User: The target is a DsbA family protein from Streptomyces.

Target sequence: MSDSSPGPSAPVLDVWCELQCPDCHAALDDVRALRARYGDRLEVRLRHFPLEKHKHAFAAAQAAEEAFAQGRGWPYVEAVLDRVADLDRRGEPLLVEVARELGIDAEEVDTALVDGRHILIVDADQAEGKAIGVTGTPTYVIDGERLDGGRSQEGLRERVEEIADRLSAGQGD

Starting minibinder sequence: DRERELDRREARDRAAQRFLQREYRALRNSGDTSPATQAALQALLARMEIFRQRFRRYRRLRRQ

Here is the predicted structure of the unmutated complex.
């Protein structure tokens, strides 16, 4: 008899996203609800996938990494996506301004945007996304299942919840 | 004066670094995996590191 149970760990939801994407902005409600519902029973990670067509997405990914390094990553991502039209118009100055408004070290964000400290993290995320078949944003990956967002968010959150509930029940106390 | 000259130098270097980042990303996304392209990617990273060192210097000078 073979009894192979995976080691216990909180399941991880990877959200392949970029900060100029209107569909990623629309997905914030779902991300927020998932984080609130599961707390530490689900790790929600931002994975960078800056789309070529969005002029400021690569810079925004670098700024978001700096915000995560300073412990305010999700508030920063949400604030930037809430202002996606402003980001499109203003570019890097907006990224620095949002950091300042949130009490993030804005001078460090400004420096990070040009000194390249986060380029390889963003590039590695994008390369991994391409390798697993990500072609657009948002894309959710949980328990090895890729769920593409497309134009509609219908059913994506429900499917993520089904998987998270199954994995949490299997780890139940 | 010194602060205005530092601002102008840094602005020029920021523009140069942004250009290098665009070139790096375009080449990375090209799908070309040839040895010549890999060498060009490494050269771009090396050039960006030179600017990274300059930006650290600008920050030190501004703290004085």
């Amino acid at each position: 008899m073979s009894d192979s149970s995976p080691g216990p760990s909180a399941p991880v939801l990877d959200v392949w996203c970029e900060l100029q994407c209107p569909d990623c902005h629309a997905a914030l409600d779902d991300v927020r609800a998932l984080r609130a519902r599961y707390g530490d029973r689900l790790e929600v990670r931002l994975r960078h996938f800056p789309l070529e067509k969005h002029k400021h997405a690569f810079a925004a990914a670098q700024a978001a990494e700096e915000a995560f390094a300073q412990g305010r990553g999700w508030p920063y991502v949400e604030a930037v996506l809430d202002r996606v039209a402003d980001l499109d118009r203003r570019g890097e100055p907006l990224l620095v301004e949002v950091a300042r408004e949130l009490g993030i070290d804005a001078e460090e964000v400004d420096t990070a945007l040009v000194d390249g400290r986060h380029i390889l993290i963003v590039d590695a995320d994008q390369a991994e996304g391409k390798a697993i078949g990500v072609t657009g944003t948002p894309t959710y990956v949980i328990d090895g299942e890729r769920l593409d967002g497309g134009r509609s968010q219908e059913g994506l959150r429900e499917r993520v919840e089904e998987i998270a509930d199954r994995l949490s029940a299997g780890q139940g106390d | 004066d010194r602060e205005r000259e530092l601002d102008r130098r840094e602005a020029r270097d920021r523009a140069a670094q942004r250009f290098l980042q665009r070139e790096y990303r375009a080449l990375r996304n090209s799908g070309d995996t040839s040895p010549a392209t890999q060498a060009a990617l490494q050269a771009l990273l090396a050039r960006m590191e030179i600017f990274r060192q300059r930006f650290r210097r600008y920050r030190r000078l501004r703290r004085q």

All structures and binding outcomes here are computed rather than measured.

State whether the binder edits R28S and N29H are together favourable or unfavourable for binding.

Reply: Neither; the pair looks neutral in the predictions. On the binder's first helix, Arg28 packs against target Asp123 and forms a salt bridge with it, whereas Ser28 offers a hydrogen bond. His29 trades Asn29's hydrogen bonds to target Glu52 and Lys130 for bonding and packing with Gln126, and binder Leu45 gains contact with target Leu120. These exchanges may cancel out. The starting design remains the baseline.

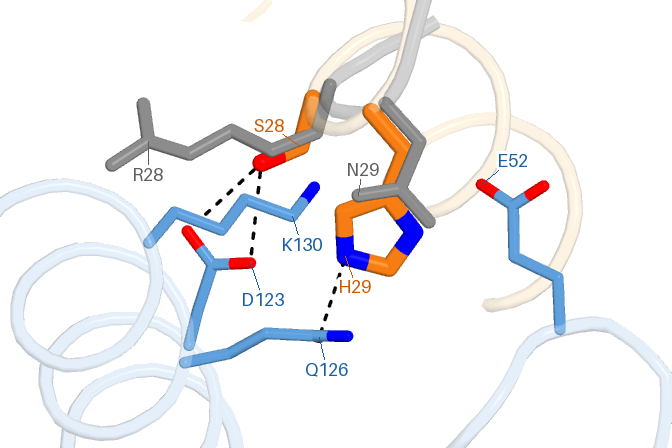
R28S and N29H, with old side chains gray, new ones orange, and target Glu52, Asp123, Gln126 and Lys130 blue. Throughout, dashed lines are the polar contacts of just the one model drawn; the text follows the consensus of the predictions, so the two can differ.

User: Relative to the baseline, would R18Y be expected to raise or lower binding?

Reply: Neither; predicted binding is about unchanged. Arg18, on the first helix, forms a salt bridge with target Glu92, and Tyr18 hydrogen-bonds to the same residue. That suggests a positive charge is dispensable here. The edit is not kept.

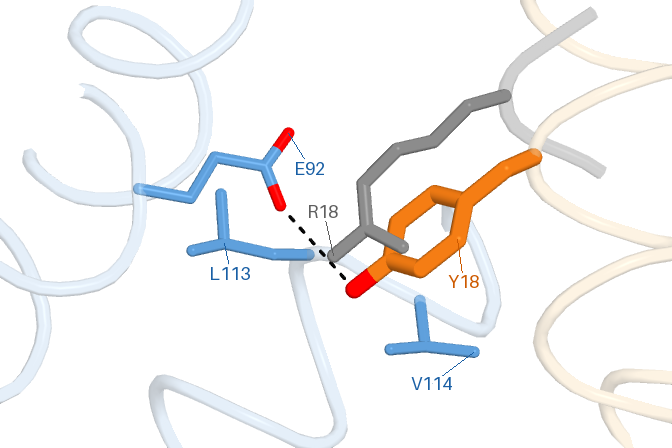
R18Y beside target Glu92, Leu113 and Val114.

User: Does R14L with R18E impair binding?

Reply: Yes, predicted binding is impaired. The binder's Arg14 and Arg18 pair with target Asp110 and Glu92, respectively. Leucine cannot form a salt bridge, and glutamate may repel Glu92, but the variant has no reliable placement to confirm either explanation. The baseline stands.

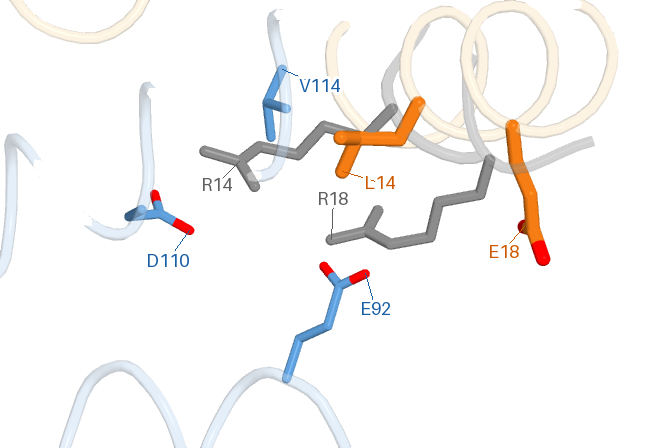
R14L and R18E with target Glu92, Asp110 and Val114.

User: Is the Q17F variant going to bind the target worse?

Reply: Yes, it is predicted to bind worse. Gln17, on the first helix, rests against target Val114 and hydrogen-bonds to its backbone. A phenyl ring cannot make that bond and may be too bulky, though its position is uncertain. Gln17 stays.

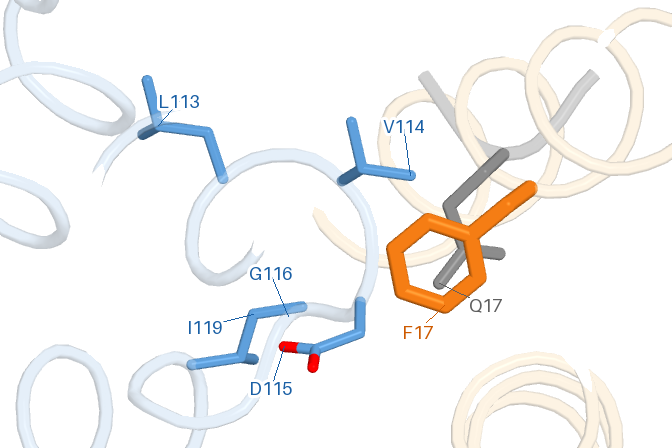
Q17F near target Val114, Asp115 and Gly116.

User: Does Q21I with R28K favour binding or disfavour it?

Reply: It favours binding in the predictions. On the first helix, Gln21 hydrogen-bonds to target Gln62 and the Leu113 backbone while touching Ile119. Ile21 instead nestles against target Phe58, Val114 and Ile119. Binder Lys28 still touches target Asp123, without arginine's salt bridge. A better match to the hydrophobic patch plausibly explains the gain, although the edits are not separated. Both enter the baseline.

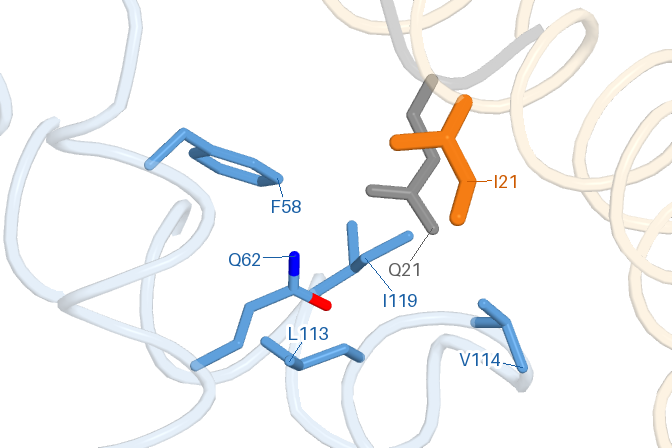
Q21I among target Phe58, Gln62, Leu113, Val114 and Ile119.

User: Will R25M with F55L let the binder engage the target more strongly?

Reply: No, less strongly, according to the prediction. Binder Arg25 lies against target Phe58, while Phe55, on the binder's second helix, covers target Val114 and Asp115. The variant cannot be placed with confidence, so its contacts do not reveal which edit costs more. Neither is kept.

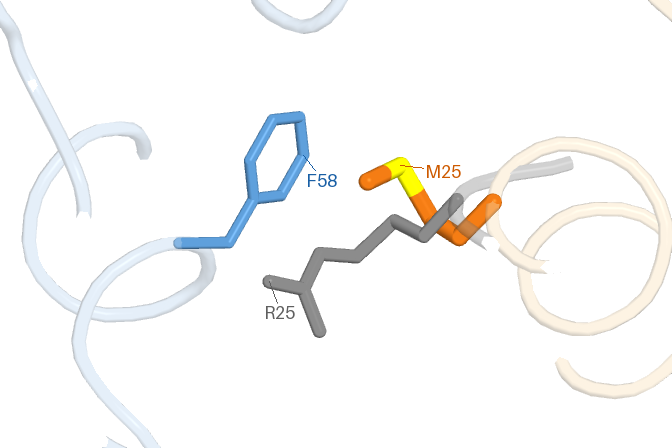
R25M beside target Phe58.

User: Is M48I favourable or unfavourable for binding?

Reply: Favourable, as modelled. Both side chains reach from the second helix to target Ile119, and binder Asn29 regains a hydrogen bond to target Glu52. The contacts at the edited position do not explain the gain, though the less flexible isoleucine may pack at a lower entropic cost. Ile48 joins the baseline.

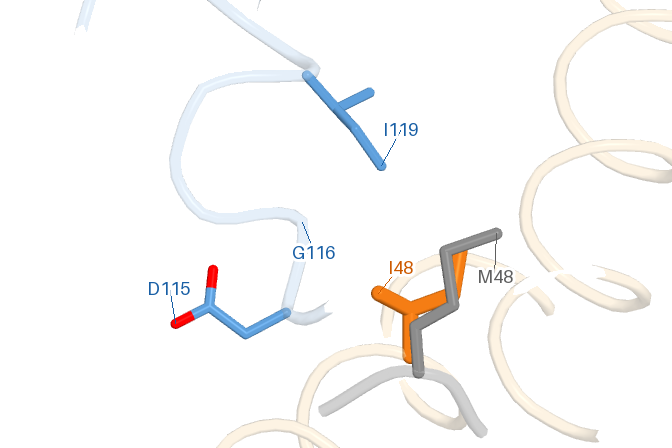
M48I near target Asp115, Gly116 and Ile119.

User: Would Q17N be expected to raise or lower binding relative to that baseline?

Reply: Raise it, most likely, going by the prediction. Binder Asn17 preserves the hydrogen bond to the target's Val114 backbone with a side chain one carbon shorter. That reach may suit the gap better, even though binder Asn29 loses its bond to target Glu52. The edit is carried forward.

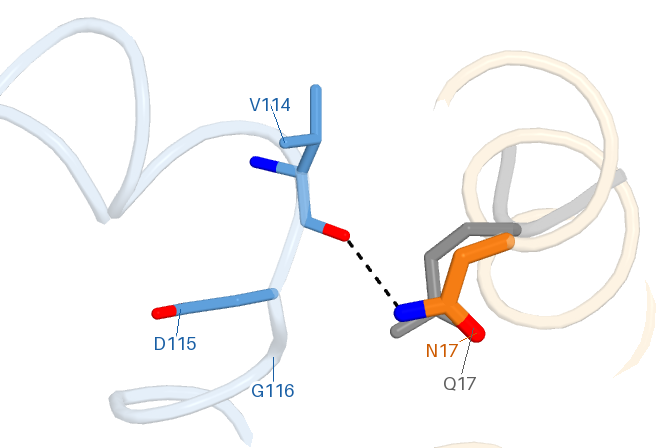
Q17N alongside target Val114, Asp115 and Gly116.

User: Do R14W and R52F together impair binding?

Reply: Yes, predicted binding is severely impaired. Binder Arg14 forms a salt bridge with target Asp110, hydrogen-bonds to Thr111 and touches Val114. On the second helix, Arg52 lies against target Asp115 and Arg117. Aromatic rings probably suit these largely polar surroundings poorly, but no dependable bound arrangement emerges. Both edits are dropped.

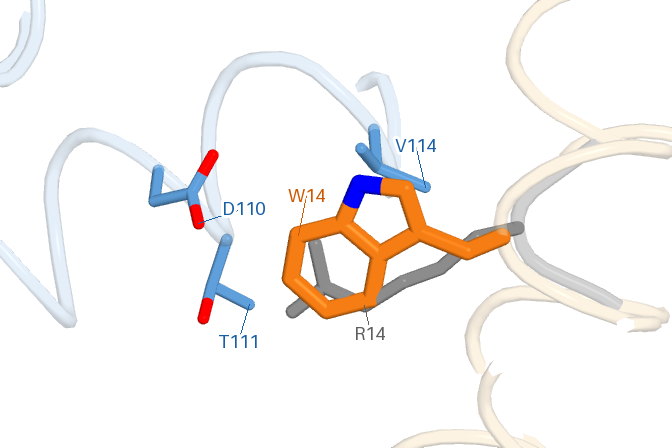
R14W with target Asp110, Thr111 and Val114.

User: Is the Q38L variant going to bind worse?

Reply: No, it is expected to bind about equally. Neither glutamine nor leucine at this second-helix position makes lasting contact with the target, which probably explains the indifference. The baseline keeps Gln38.

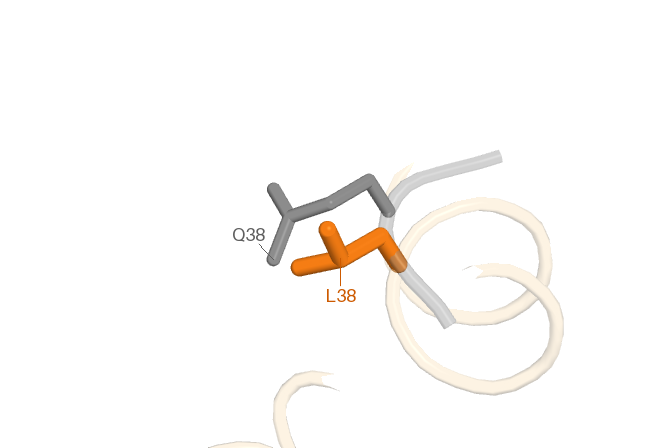
Q38L, with no target residue close enough to draw.

User: Does N17Q with I21W favour binding or disfavour it?

Reply: It strongly disfavours predicted binding. The binder adopts a different pose, with Gln17 bonding to the backbone of target Asp115 as well as Val114 and touching Ile119. Binder Trp21 also bonds to the Asp115 backbone and touches Ile119, but lacks isoleucine's contacts with target Phe58 and Val114. The large ring may not fit that patch, and N17Q also undoes an earlier gain. The baseline is unchanged.

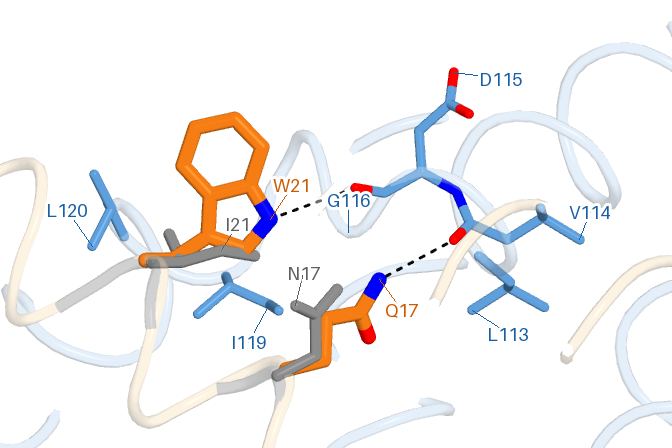
N17Q and I21W near target Val114, Asp115 and Ile119, with the old binder laid onto the new pose.

User: Will N17K let the binder engage more strongly?

Reply: No, far less strongly in the prediction. Binder Asn17 hydrogen-bonds to the target's Val114 backbone, while the lysine variant finds no convincing placement. Taken with glutamine and phenylalanine, this suggests the site prefers a short, neutral polar group. Asn17 stays.

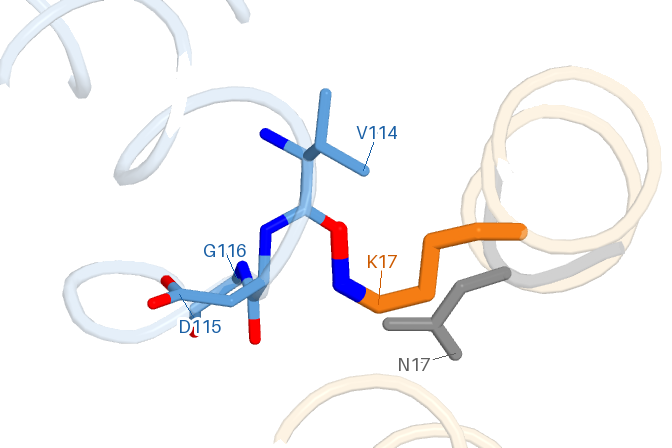
N17K beside target Val114, Asp115 and Gly116.

User: State whether N29D with F55I is favourable or unfavourable for binding.

Reply: Favourable, by the prediction. Binder Asp29 touches target Glu52 as asparagine does, but brings two negative charges together. Binder Ile55 only grazes target Thr111, Val114 and Asp115, where phenylalanine packs against the latter two. Binder Arg59 gains packing against target Thr111, yet these contacts do not readily explain the improvement. Both edits enter the baseline.

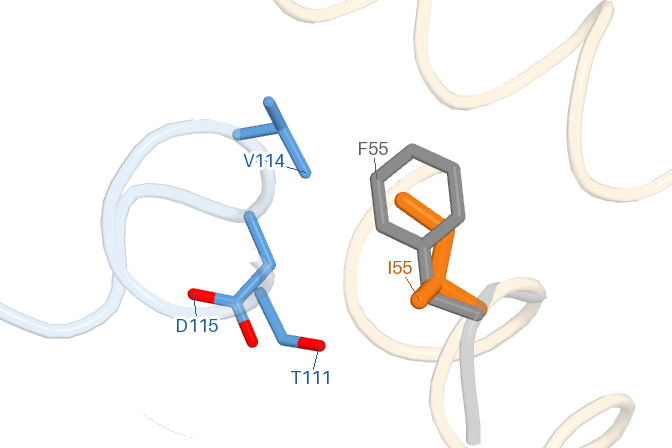
F55I near target Thr111, Val114 and Asp115.

User: Would I21Q with L45F be expected to raise or lower binding?

Reply: It would be expected to lower it. Binder Gln21 hydrogen-bonds to target Gln62 and the Leu113 and Val114 backbones, but gives up isoleucine's packing against Val114. On the second helix, Phe45 adds target Ile119 to leucine's contact with Leu120. The new bonds may not repay the cost of stripping water from glutamine, or the ring may crowd the interface. Neither edit is kept.

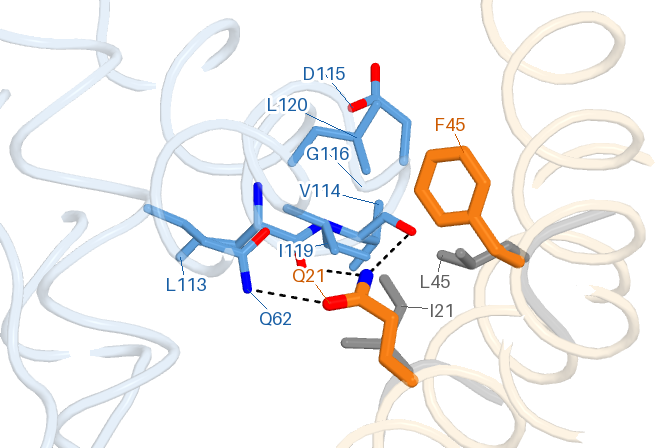
I21Q and L45F among target Gln62, Leu113, Val114, Ile119 and Leu120.

User: Does R18K impair binding?

Reply: No; predicted binding is left intact. Binder Lys18 retains the salt bridge with target Glu92, and losing arginine's contact with target Val114 seems to matter little. The baseline keeps Arg18.

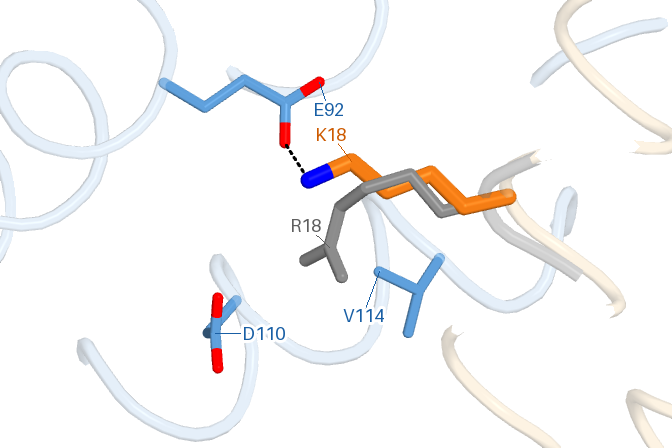
R18K with target Glu92, Asp110 and Val114.

User: Is the variant with R18V and R25I going to bind worse?

Reply: Yes, worse, as modelled. Binder Val18 still touches target Val114 but loses the Glu92 salt bridge. Binder Ile25 retains only target Phe58, whereas Arg25 also packs against Pro50, hydrogen-bonds to its backbone and to Gln126, and pairs with Asp123. Since position 18 tolerates uncharged tyrosine in an earlier variant, losing Arg25's network may be the larger cost, though that edit is not isolated. Both arginines stay.

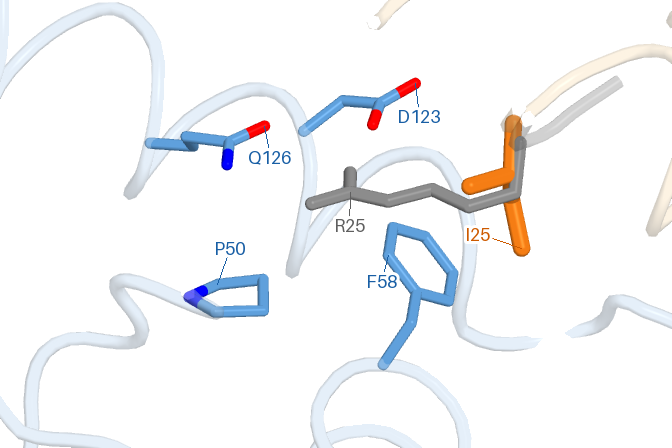
R25I among target Pro50, Phe58, Asp123 and Gln126.

User: Does E10D favour binding or disfavour it?

Reply: Neither, it seems from the prediction. This first-helix position has no persistent target contact with either acid, and the charge is the same. The edit is not carried forward.

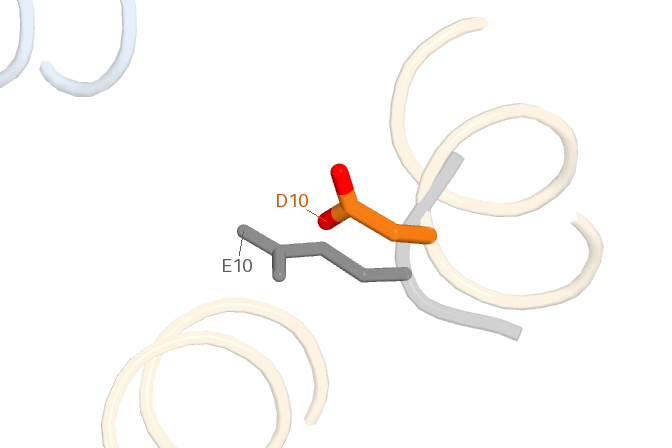
E10D, with no target residue near enough to show.

User: Will R4A with R18K let the binder engage more strongly?

Reply: No, it is predicted to engage about as strongly. Position 4, early in the first helix, makes no stable target contact before or after. Binder Lys18 again preserves the salt bridge to target Glu92 while losing contact with Val114. The baseline stands.

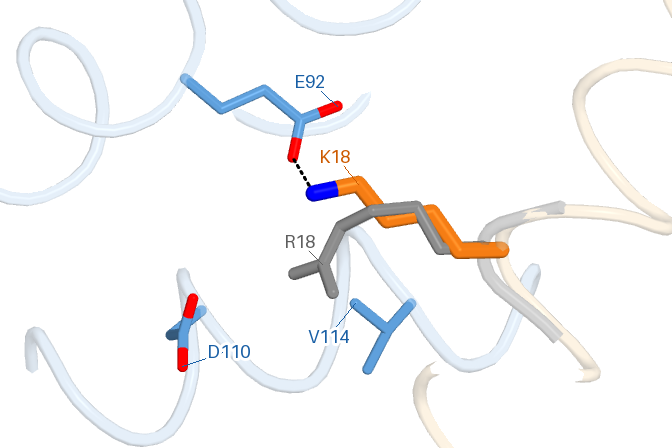
R18K beside target Glu92, Asp110 and Val114.

User: Is R14Q favourable or unfavourable for binding?

Reply: Unfavourable, in the prediction. Binder Gln14 still rests against target Val114, but loses arginine's salt bridge to Asp110 and its bonding and packing with Thr111. New contacts from binder Ile55 and Arg59 apparently do not compensate. As a single edit, this supports a role for Arg14's charge and reach, and Arg14 stays.

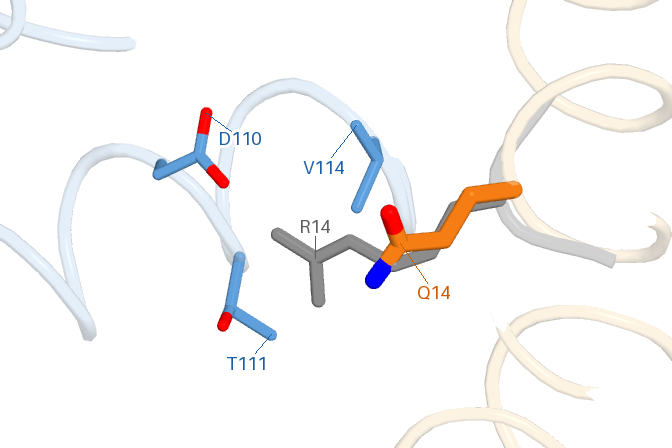
R14Q near target Asp110, Thr111 and Val114.

User: Which design is best overall?

Reply: The baseline carrying Q17N, Q21I, R28K, N29D, M48I and F55I. It is predicted to bind far better than the starting design, and its interface is modelled with confidence.

Final sequence: DRERELDRREARDRAANRFLIREYRALKDSGDTSPATQAALQALLARIEIFRQRIRRYRRLRRQ

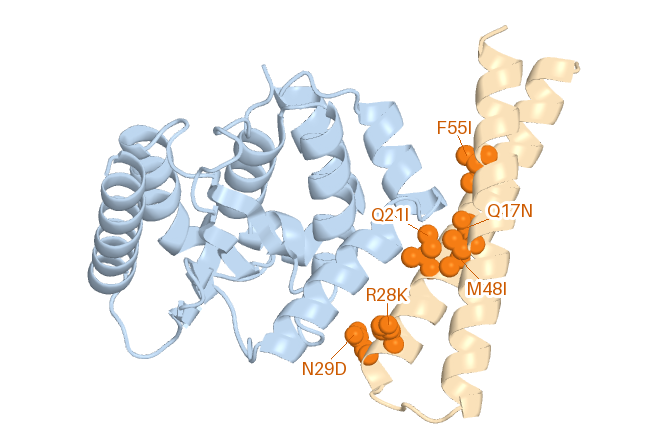
The whole final complex, with the target pale blue, the binder pale orange and side chains that differ from the start as orange spheres.

User: What does this target want from a binder?

Reply: The predictions favour compact hydrophobic side chains over the target's Val114, Ile119 and Leu120, supplied by binder Ile21, Ile48 and Leu45. Of these, only Ile48 has its benefit shown by a single edit. Beside them, they favour the short, neutral Asn17 bonding to the target's Val114 backbone, while binder Tyr24 spans target Ile119 and Asp123.

Around that patch, they favour long, positive side chains facing the target's acids: binder Arg14 at Asp110 and, on less direct evidence, Arg25 at Asp123 and Arg52 at Asp115. Binder Arg59 pairs with target Glu107 and Glu108 but is never varied. Binder position 18 accepts arginine, lysine or tyrosine, each able to bond with target Glu92. Asp29 and Ile55 are favoured as a pair in the binder, for unclear reasons.

The predictions argue against long or bulky residues at binder position 17 and against replacing Arg14. From paired edits, they also caution against tryptophan or glutamine at 21 and hydrophobic replacements at 25 and 52. The edits away from the interface, at 4, 10 and 38, bring no predicted gain.